# Designing a minibinder for RimM

The target is ribosome maturation factor RimM from Chitinophagales.

Target sequence: MEQDSLIKIGHLNKTFGLKGHIRAFIEPGILSRLKKLEVIFLNKQNNLLPFFTDEADLDPSGHCMLHFEEVKDKTTADGLVRKEIFIDEKYLKKLKPYQRLADFIGFKLSDEKYGELGILENIIELPQHELGQFIYNKKEILFPWIKEIVLRIDKRKKEIRVLLPEGLMDVYL

Starting binder sequence: MSEELAEEIKKLFKEAKKLSLEELFEKIKEILRKFFGDDAPYLIKYMERYAEKLKKEGYKDAKLLLVEEFHILMIRYKR

The predicted pose of the binder on its target:
């Protein structure tokens, strides 16, 4: 199963005008949950690339008008017609019931390579994402709290399985 | 992700302590230009914006955050 924090929120439609504006549809249920529409991911020739939104006219119906910094003319915009729009789920408000990340403090951490890592000691909030904190060999270790790293949470056993990026531990040890 | 790219990312994590944030970002740009052809400008722009935000906000762990965001971006690229 792929672990990914990107969520499909809609798709691009027809181009509009000559300066690269594009009509879009964003599902209204998702649109009402958007905290920010700063950067989205689009497939360009089978590779997923980031595009920065500099204009957004978001209608509650889901019919929107978008402009991206990287898209300055109609020809470039035409290449994006019908592409699906993906966004990092951290830019969406969570549906209830609410699960606070602080509720996971005290859970046991494990990694396939390192085995038992200790206990999640804290969660540190940053503008882009949260960091989990644990202590290993008397050092404070920080890791991003994202689906690519936090693979499984077992609330019954109070356990968290992570996949730490290769070399991450070396930064702190 | 290719074996070569994965090895470069692993090296970045190992080197992060020894490099300035600027040096680390320059290494990331070199890797992106080497491996991503016409897609490199999009990826570099993303990383540049992220690095600028880290500098502006003065994060204690900026170098680690930069390498981790690069790794995430690479995972997403081939999704």
């Amino acid at each position: 199963m792929e672990q990914d924090s990107l969520i499909k929120i809609g798709h691009l439609n027809k181009t509009f005008g000559l300066k690269g504006h594009i009509r879009a549809f964003i599902e209204p249920g998702i649109l009402s949950r958007l905290k920010k529409l700063e950067v989205i991911f689009l497939n360009k020739q089978n590779n997923l690339l980031p595009f920065f939104t500099d204009e957004a006219d978001l209608d509650p119906s889901g019919h929107c008008m978008l402009h991206f910094e990287e898209v300055k003319d109609k020809t470039t915009a035409d290449g994006l017609v019908r592409k699906e729009i993906f966004i990092d789920e951290k830019y969406l408000k969570k549906l209830k019931p609410y699960q606070r990340l602080a509720d996971f403090i005290g859970f046991k951490l494990s990694d396939e390579k390192y085995g038992e890592l200790g206990i999640l000691e804290n969660i540190i909030e940053l503008p882009q994402h949260e960091l989990g904190q644990f202590i290993y060999n008397k050092k404070e270790i920080l890791f991003p709290w994202i689906k690519e790293i936090v693979l499984r949470i077992d609330k019954r056993k109070k356990e968290i399985r992570v996949l730490l990026p290769e070399g991450l531990m070396d930064v702190y040890l | 992700m290719s074996e070569e790219l994965a090895e470069e990312i692993k090296k970045l994590f190992k080197e992060a302590k020894k490099l300035s944030l600027e040096e680390l970002f320059e290494k990331i740009k070199e890797i992106l230009r080497k491996f991503f052809g016409d897609d490199a400008p999009y990826l570099i722009k993303y990383m540049e914006r992220y690095a600028e935000k880290l500098k502006k906000e003065g994060y204690k762990d900026a170098k680690l955050l930069l390498v981790e965001e690069f790794h995430i971006l690479m995972i997403r690229y081939k999704r």

All structures and changes in binding described here are computed predictions, not laboratory measurements.

## 1. Positions 45 and 79

With the starting binder as the baseline, what happens on changing Lys45 to Pro and Arg79 to Glu?

Result: The mutant ranks far lower and cannot be placed reliably on RimM. It gives up the salt bridges from Lys45 to target Glu69 and Glu70, and from Arg79 to target Asp4. Proline may also disrupt helix 3.

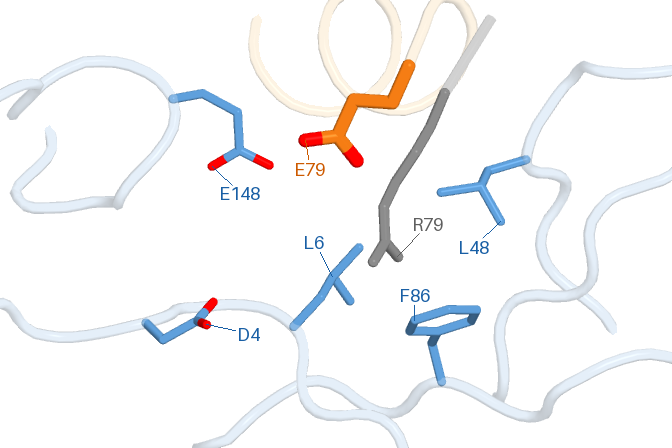
Arg79 to Glu near target Asp4, Leu6 and Leu48, with the old side chain gray, the new one orange and target residues blue. The close-ups each come from a single predicted structure, whose polar contacts are dashed; the discussion ignores those that don't recur across predictions.

## 2. Positions 13 and 46

How does the binder respond to Phe13 to Tyr with Tyr46 to Leu?

Result: The modelled interaction gets much weaker. In helix 3, Leu46 keeps target Pro50 and Phe52 but no longer reaches Val39 or Phe41, suggesting that it is too small for this hydrophobic patch. Tyr13, in helix 1, loses target Pro165, so either substitution could contribute.

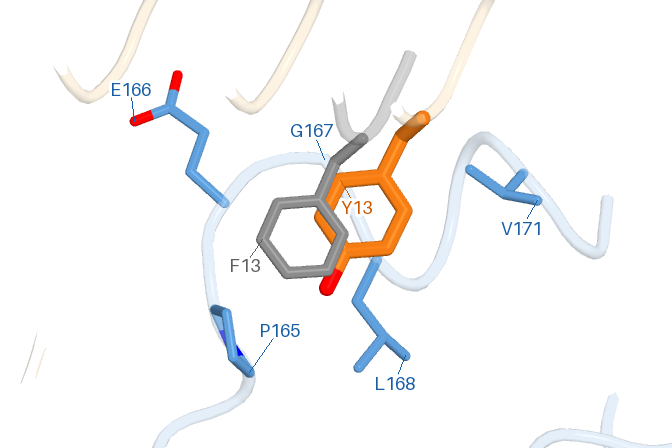
Phe13 to Tyr beside target Pro165, Gly167, Leu168 and Val171.

## 3. Positions 13 and 76

What if Phe13 to Tyr comes with Arg76 to Trp?

Result: This mutant ranks higher and becomes the baseline. In helix 4, Trp76 retains packing against target Leu6 and Phe41, trading a hydrogen bond to Ser5 and a salt bridge with Asp88 for a hydrogen bond to Glu148. Its broad ring may suit this partly nonpolar site. The binder also shifts, leaving Tyr13 almost out of contact.

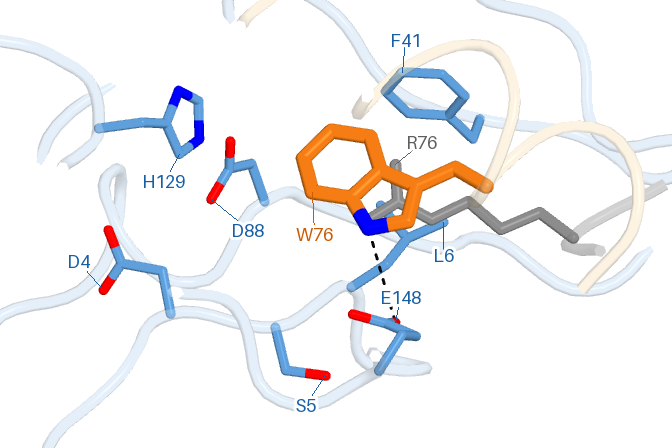
Arg76 to Trp among target Leu6, Phe41, Asp88 and Glu148.

## 4. Positions 61 and 76

What follows from Asp61 to Asn and Trp76 to Arg?

Result: The ranking is far lower. Loop position 61 only grazes RimM with either side chain. Arg76 recovers its polar links to target Ser5 and Asp88 but loses Phe41 and Glu148, making the missing tryptophan the likelier cause.

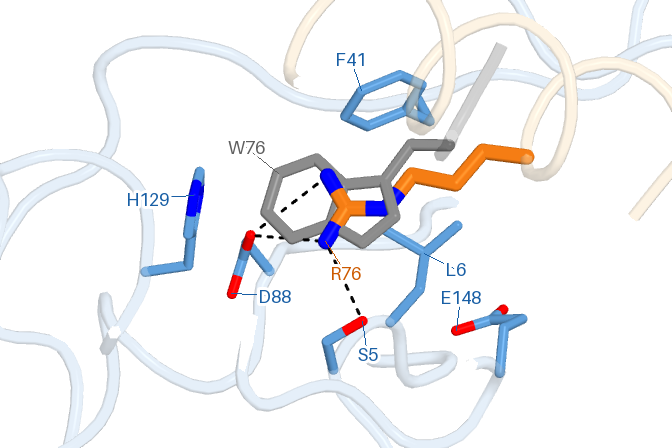
Trp76 to Arg with target Ser5, Leu6, Phe41, Asp88 and Glu148.

## 5. Positions 39 and 77

How do Asp39 to Phe and Tyr77 to His fare?

Result: They weaken the modelled interaction. Phe39, in helix 3, adds target Lys44, Gln45 and Asn47 to its contacts, but His77, in helix 4, loses the hydrogen bond to target Asn47 and the packing against Leu49. The binder shifts, and the wider contact at position 39 apparently does not compensate.

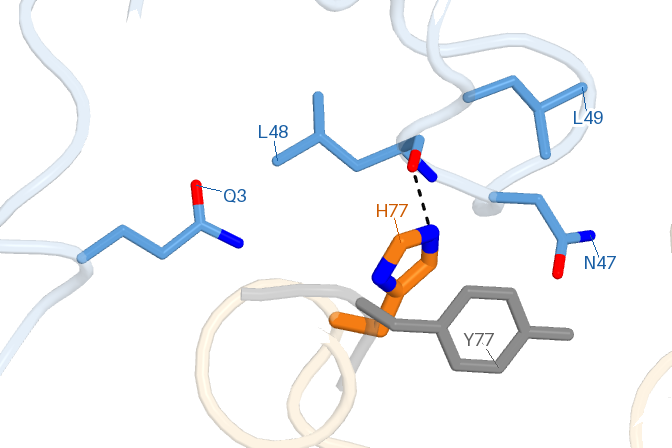
Tyr77 to His beside target Asn47, Leu48 and Leu49.

## 6. Positions 68 and 69

In the binder's helix 4, what is the effect of Glu68 to Asp and Glu69 to Arg?

Result: The mutant ranks far lower, with no dependable binding arrangement. In the baseline, Glu68 hydrogen-bonds to the backbone of target Glu130, and binder Glu69 to target His129. Shortening one side chain and reversing its neighbour's charge may undo both bonds.

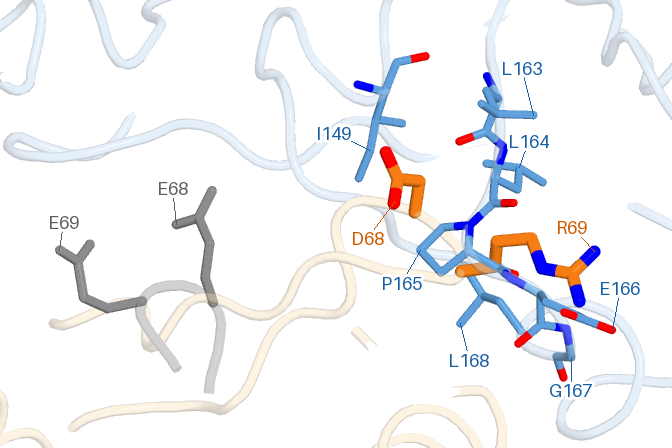
Glu68 to Asp and Glu69 to Arg, laid onto the earlier design's pose, with target Ile149, Pro165 and Leu168.

## 7. Positions 6 and 10

What do Ala6 to Val and Lys10 to Gln do in helix 1?

Result: The ranking is essentially unchanged, and the baseline stays. Ala6 only brushes target Glu166 and Lys10 rests against target Val171, while neither replacement holds a lasting contact. These contacts seem to matter little at this stage.

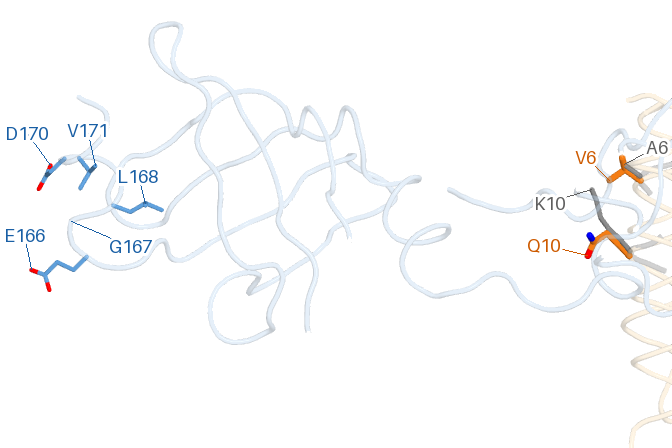
Ala6 to Val and Lys10 to Gln near target Glu166, Asp170 and Val171.

## 8. Positions 76 and 78

Where does Trp76 to Arg rank when paired with Lys78 to Arg?

Result: It ranks far lower. The binder shifts, and Arg76 again forms a salt bridge with target Asp88 while losing Phe41 and Glu148. Arg78 also drops the hydrogen bond that lysine makes to target Asn47. The salt bridge appears to be a poor exchange for tryptophan's contacts.

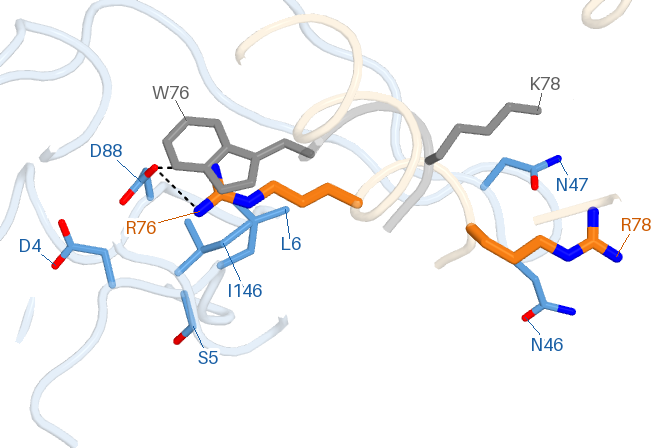
Trp76 to Arg and Lys78 to Arg with target Leu6, Asn47 and Asp88.

## 9. Positions 64 and 78

What comes of Leu64 to Asn together with Lys78 to Arg?

Result: The modelled interaction gets weaker. Leu64, in helix 4, hardly meets RimM, whereas Asn64 lies against target Val171 and Tyr172 in a shifted pose. Placing a polar amide there may be costly, as may Arg78's repeated loss of the bond to target Asn47.

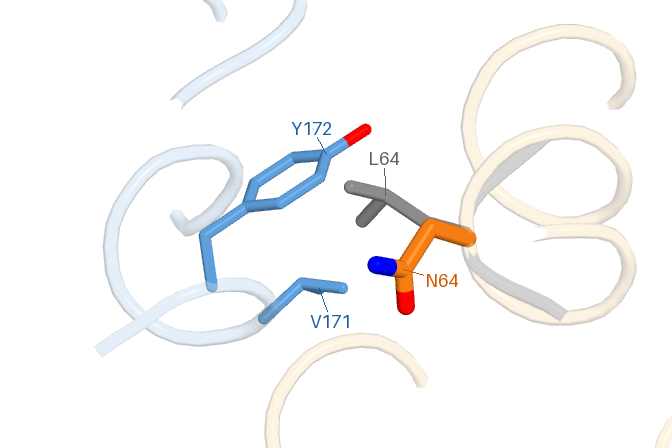
Leu64 to Asn beside target Val171 and Tyr172, with the old binder laid onto the new pose.

## 10. Positions 6 and 71

How does a mutant with Ala6 to Ile and His71 to Trp compare?

Result: It ranks higher, and both substitutions carry forward. Ile6 now packs against target Glu166. In helix 4, Trp71 leaves target Pro144, keeps Pro165 and adds Gly167 and Leu168. Larger hydrophobic side chains plausibly cover this stretch better, and binder Lys10 also gains a salt bridge with target Asp170.

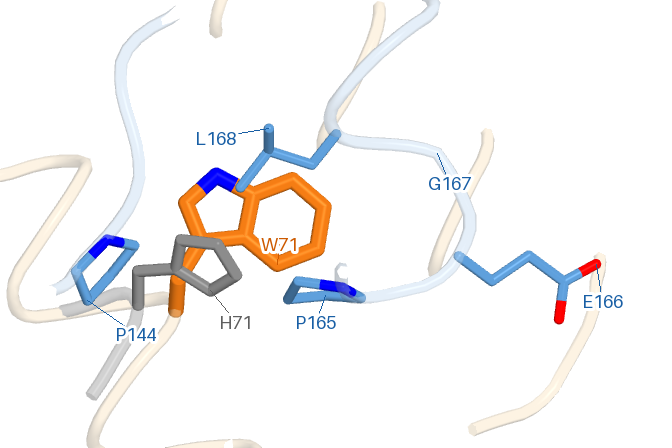
His71 to Trp near target Pro144, Pro165, Gly167 and Leu168.

## 11. Positions 52 and 68

What happens with Glu52 to Gln and Glu68 to Met?

Result: The modelled interaction gets stronger, making this the baseline. Met68 gives up a hydrogen bond to target Tyr172 but extends its packing from Leu131 to Leu142, Phe143 and Pro144. A flexible, nonpolar chain probably suits that patch better than a carboxylate. Position 52 has no stable contact either way, though removing its charge could contribute.

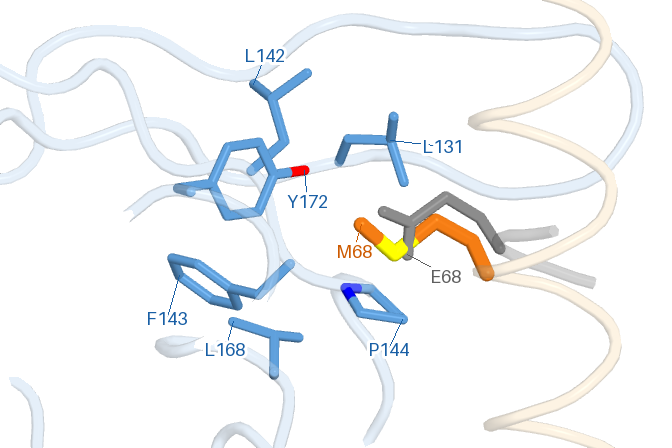
Glu68 to Met among target Leu131, Leu142, Phe143 and Pro144.

## 12. Positions 71 and 76

What is the effect of Trp71 to Tyr and Trp76 to Ser?

Result: The pair ranks far lower. Tyr71 holds target Pro165 but loses Leu168 and Val171. Ser76 only skims target Leu6 and Leu48, giving up Phe41, Asp88 and Glu148. Both sites lose coverage, so the penalty may be shared.

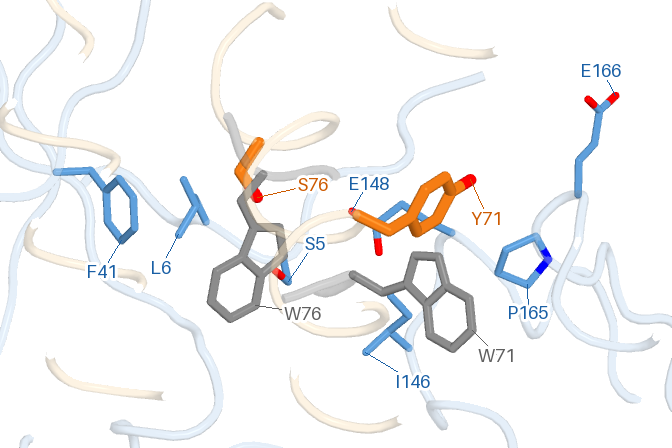
Trp71 to Tyr and Trp76 to Ser with target Leu6, Phe41, Glu148 and Pro165.

## 13. Positions 71 and 72

How about Trp71 to Glu with Ile72 to Leu?

Result: A weaker modelled interaction follows. Glu71 scarcely reaches target Pro165 and Glu166, and the latter may repel it. Leu72 keeps target Ile146 but loses His129 and Pro144, hinting that branching matters even between side chains of equal size.

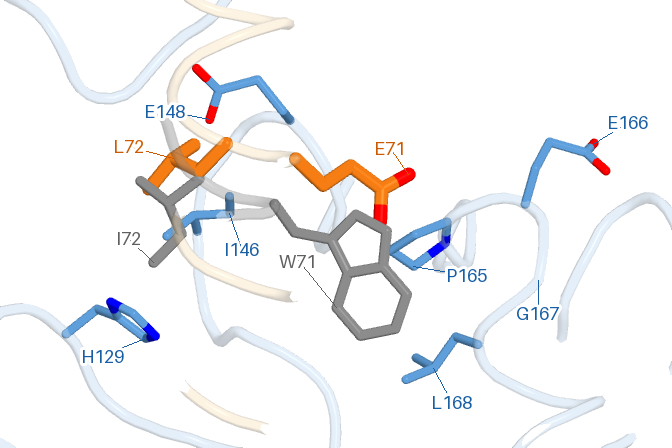
Trp71 to Glu and Ile72 to Leu near target His129, Ile146, Pro165 and Glu166.

## 14. Positions 39 and 49

In helix 3, what do Asp39 to Val and Arg49 to Tyr bring?

Result: The modelled interaction becomes much weaker. Tyr49 keeps target Phe52 and hydrogen-bonds to Glu38 and Tyr91, but forfeits arginine's salt bridge with target Glu69. Val39 adds contact with target Asn47. The lost charge pairing may outweigh these gains, although valine could share the blame.

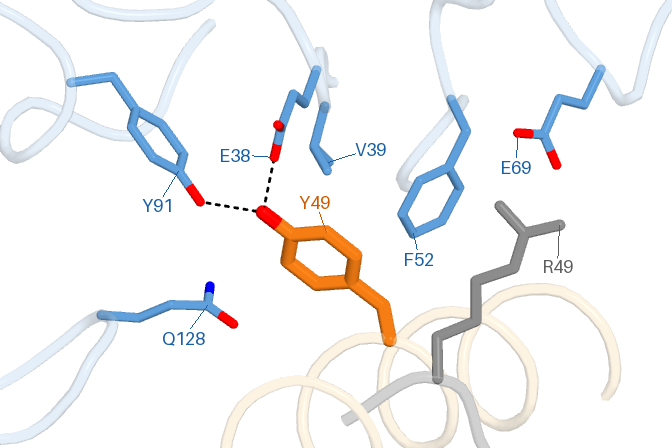
Arg49 to Tyr among target Glu38, Phe52, Glu69 and Tyr91.

## 15. Positions 49 and 65

What if Arg49 to Tyr is paired with Leu65 to Lys?

Result: This mutant ranks lower. Tyr49 again gains a hydrogen bond to target Glu38 and loses the salt bridge with target Glu69, consistent with a preference for positive charge here. Lys65, in helix 4, still touches target Leu126, but brings a charge to a nonpolar contact.

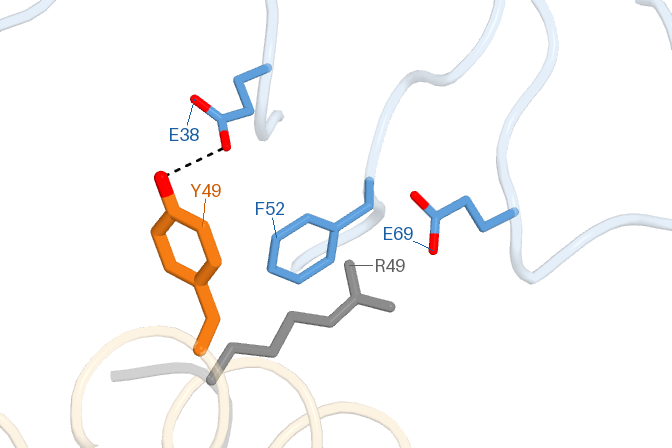
Arg49 to Tyr beside target Glu38, Phe52 and Glu69.

## 16. Positions 6 and 77

How does the binder fare with Ile6 to Ser and Tyr77 to Trp?

Result: The modelled interaction weakens. Ser6 lets go of target Glu166. Trp77 stays with target Asn47 but loses the packing against Leu49 and the backbone hydrogen bond with Leu48, so the larger ring may fit less well.

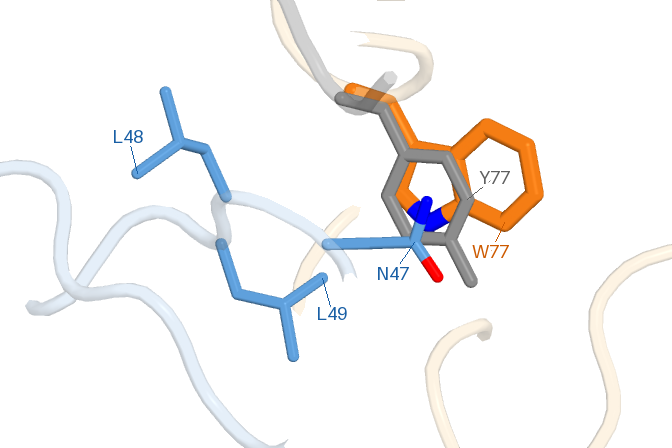
Tyr77 to Trp beside target Asn47, Leu48 and Leu49.

## What RimM wants from a binder

The best design is mutant 11, which ranks far higher than the start and has a confidently predicted interface. It carries Ala6 to Ile, Phe13 to Tyr, Glu52 to Gln, Glu68 to Met, His71 to Trp and Arg76 to Trp.

Final binder sequence: MSEELIEEIKKLYKEAKKLSLEELFEKIKEILRKFFGDDAPYLIKYMERYAQKLKKEGYKDAKLLLVMEFWILMIWYKR

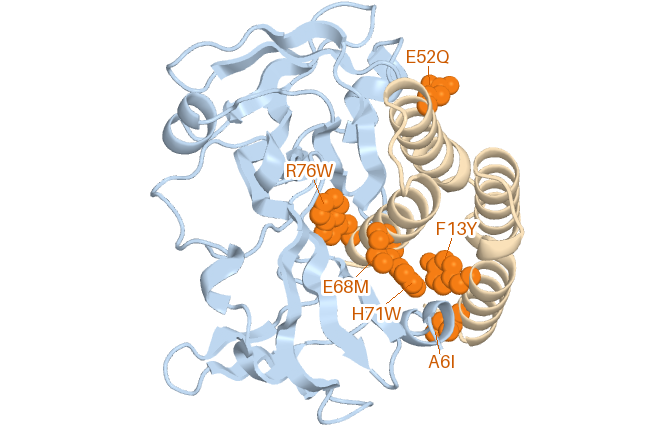
The final complex, with the target pale blue, the binder pale orange and side chains that differ from the start as orange spheres.

Because every mutant combines two substitutions, preferences at single positions are inferences. In helix 4, the predictions favor substantial hydrophobic side chains: Met68 against target Leu131 and Leu142 through Pro144, Trp71 against target Pro165, Leu168 and Val171, and Ile72 against target Pro144 and Ile146. The most consistent case is Trp76, which covers target Leu6 and Phe41 and hydrogen-bonds to Glu148. Every mutant that replaces it ranks far lower. Next door, tyrosine appears to suit target Asn47 through Leu49 better than histidine or tryptophan.

In helix 3, the predictions favor positive Lys45 and Arg49 facing the target's acidic Glu69 and Glu70, and aromatic Tyr46 spanning target Val39, Phe41, Pro50 and Phe52. Helix 1 adds lighter contacts, including Ile6 on target Glu166.

The predictions argue against proline within helix 3, removing the positive charges at 45 and 49, shrinking the rings at 46, 71 and 76, and placing polar side chains at 64 and 65.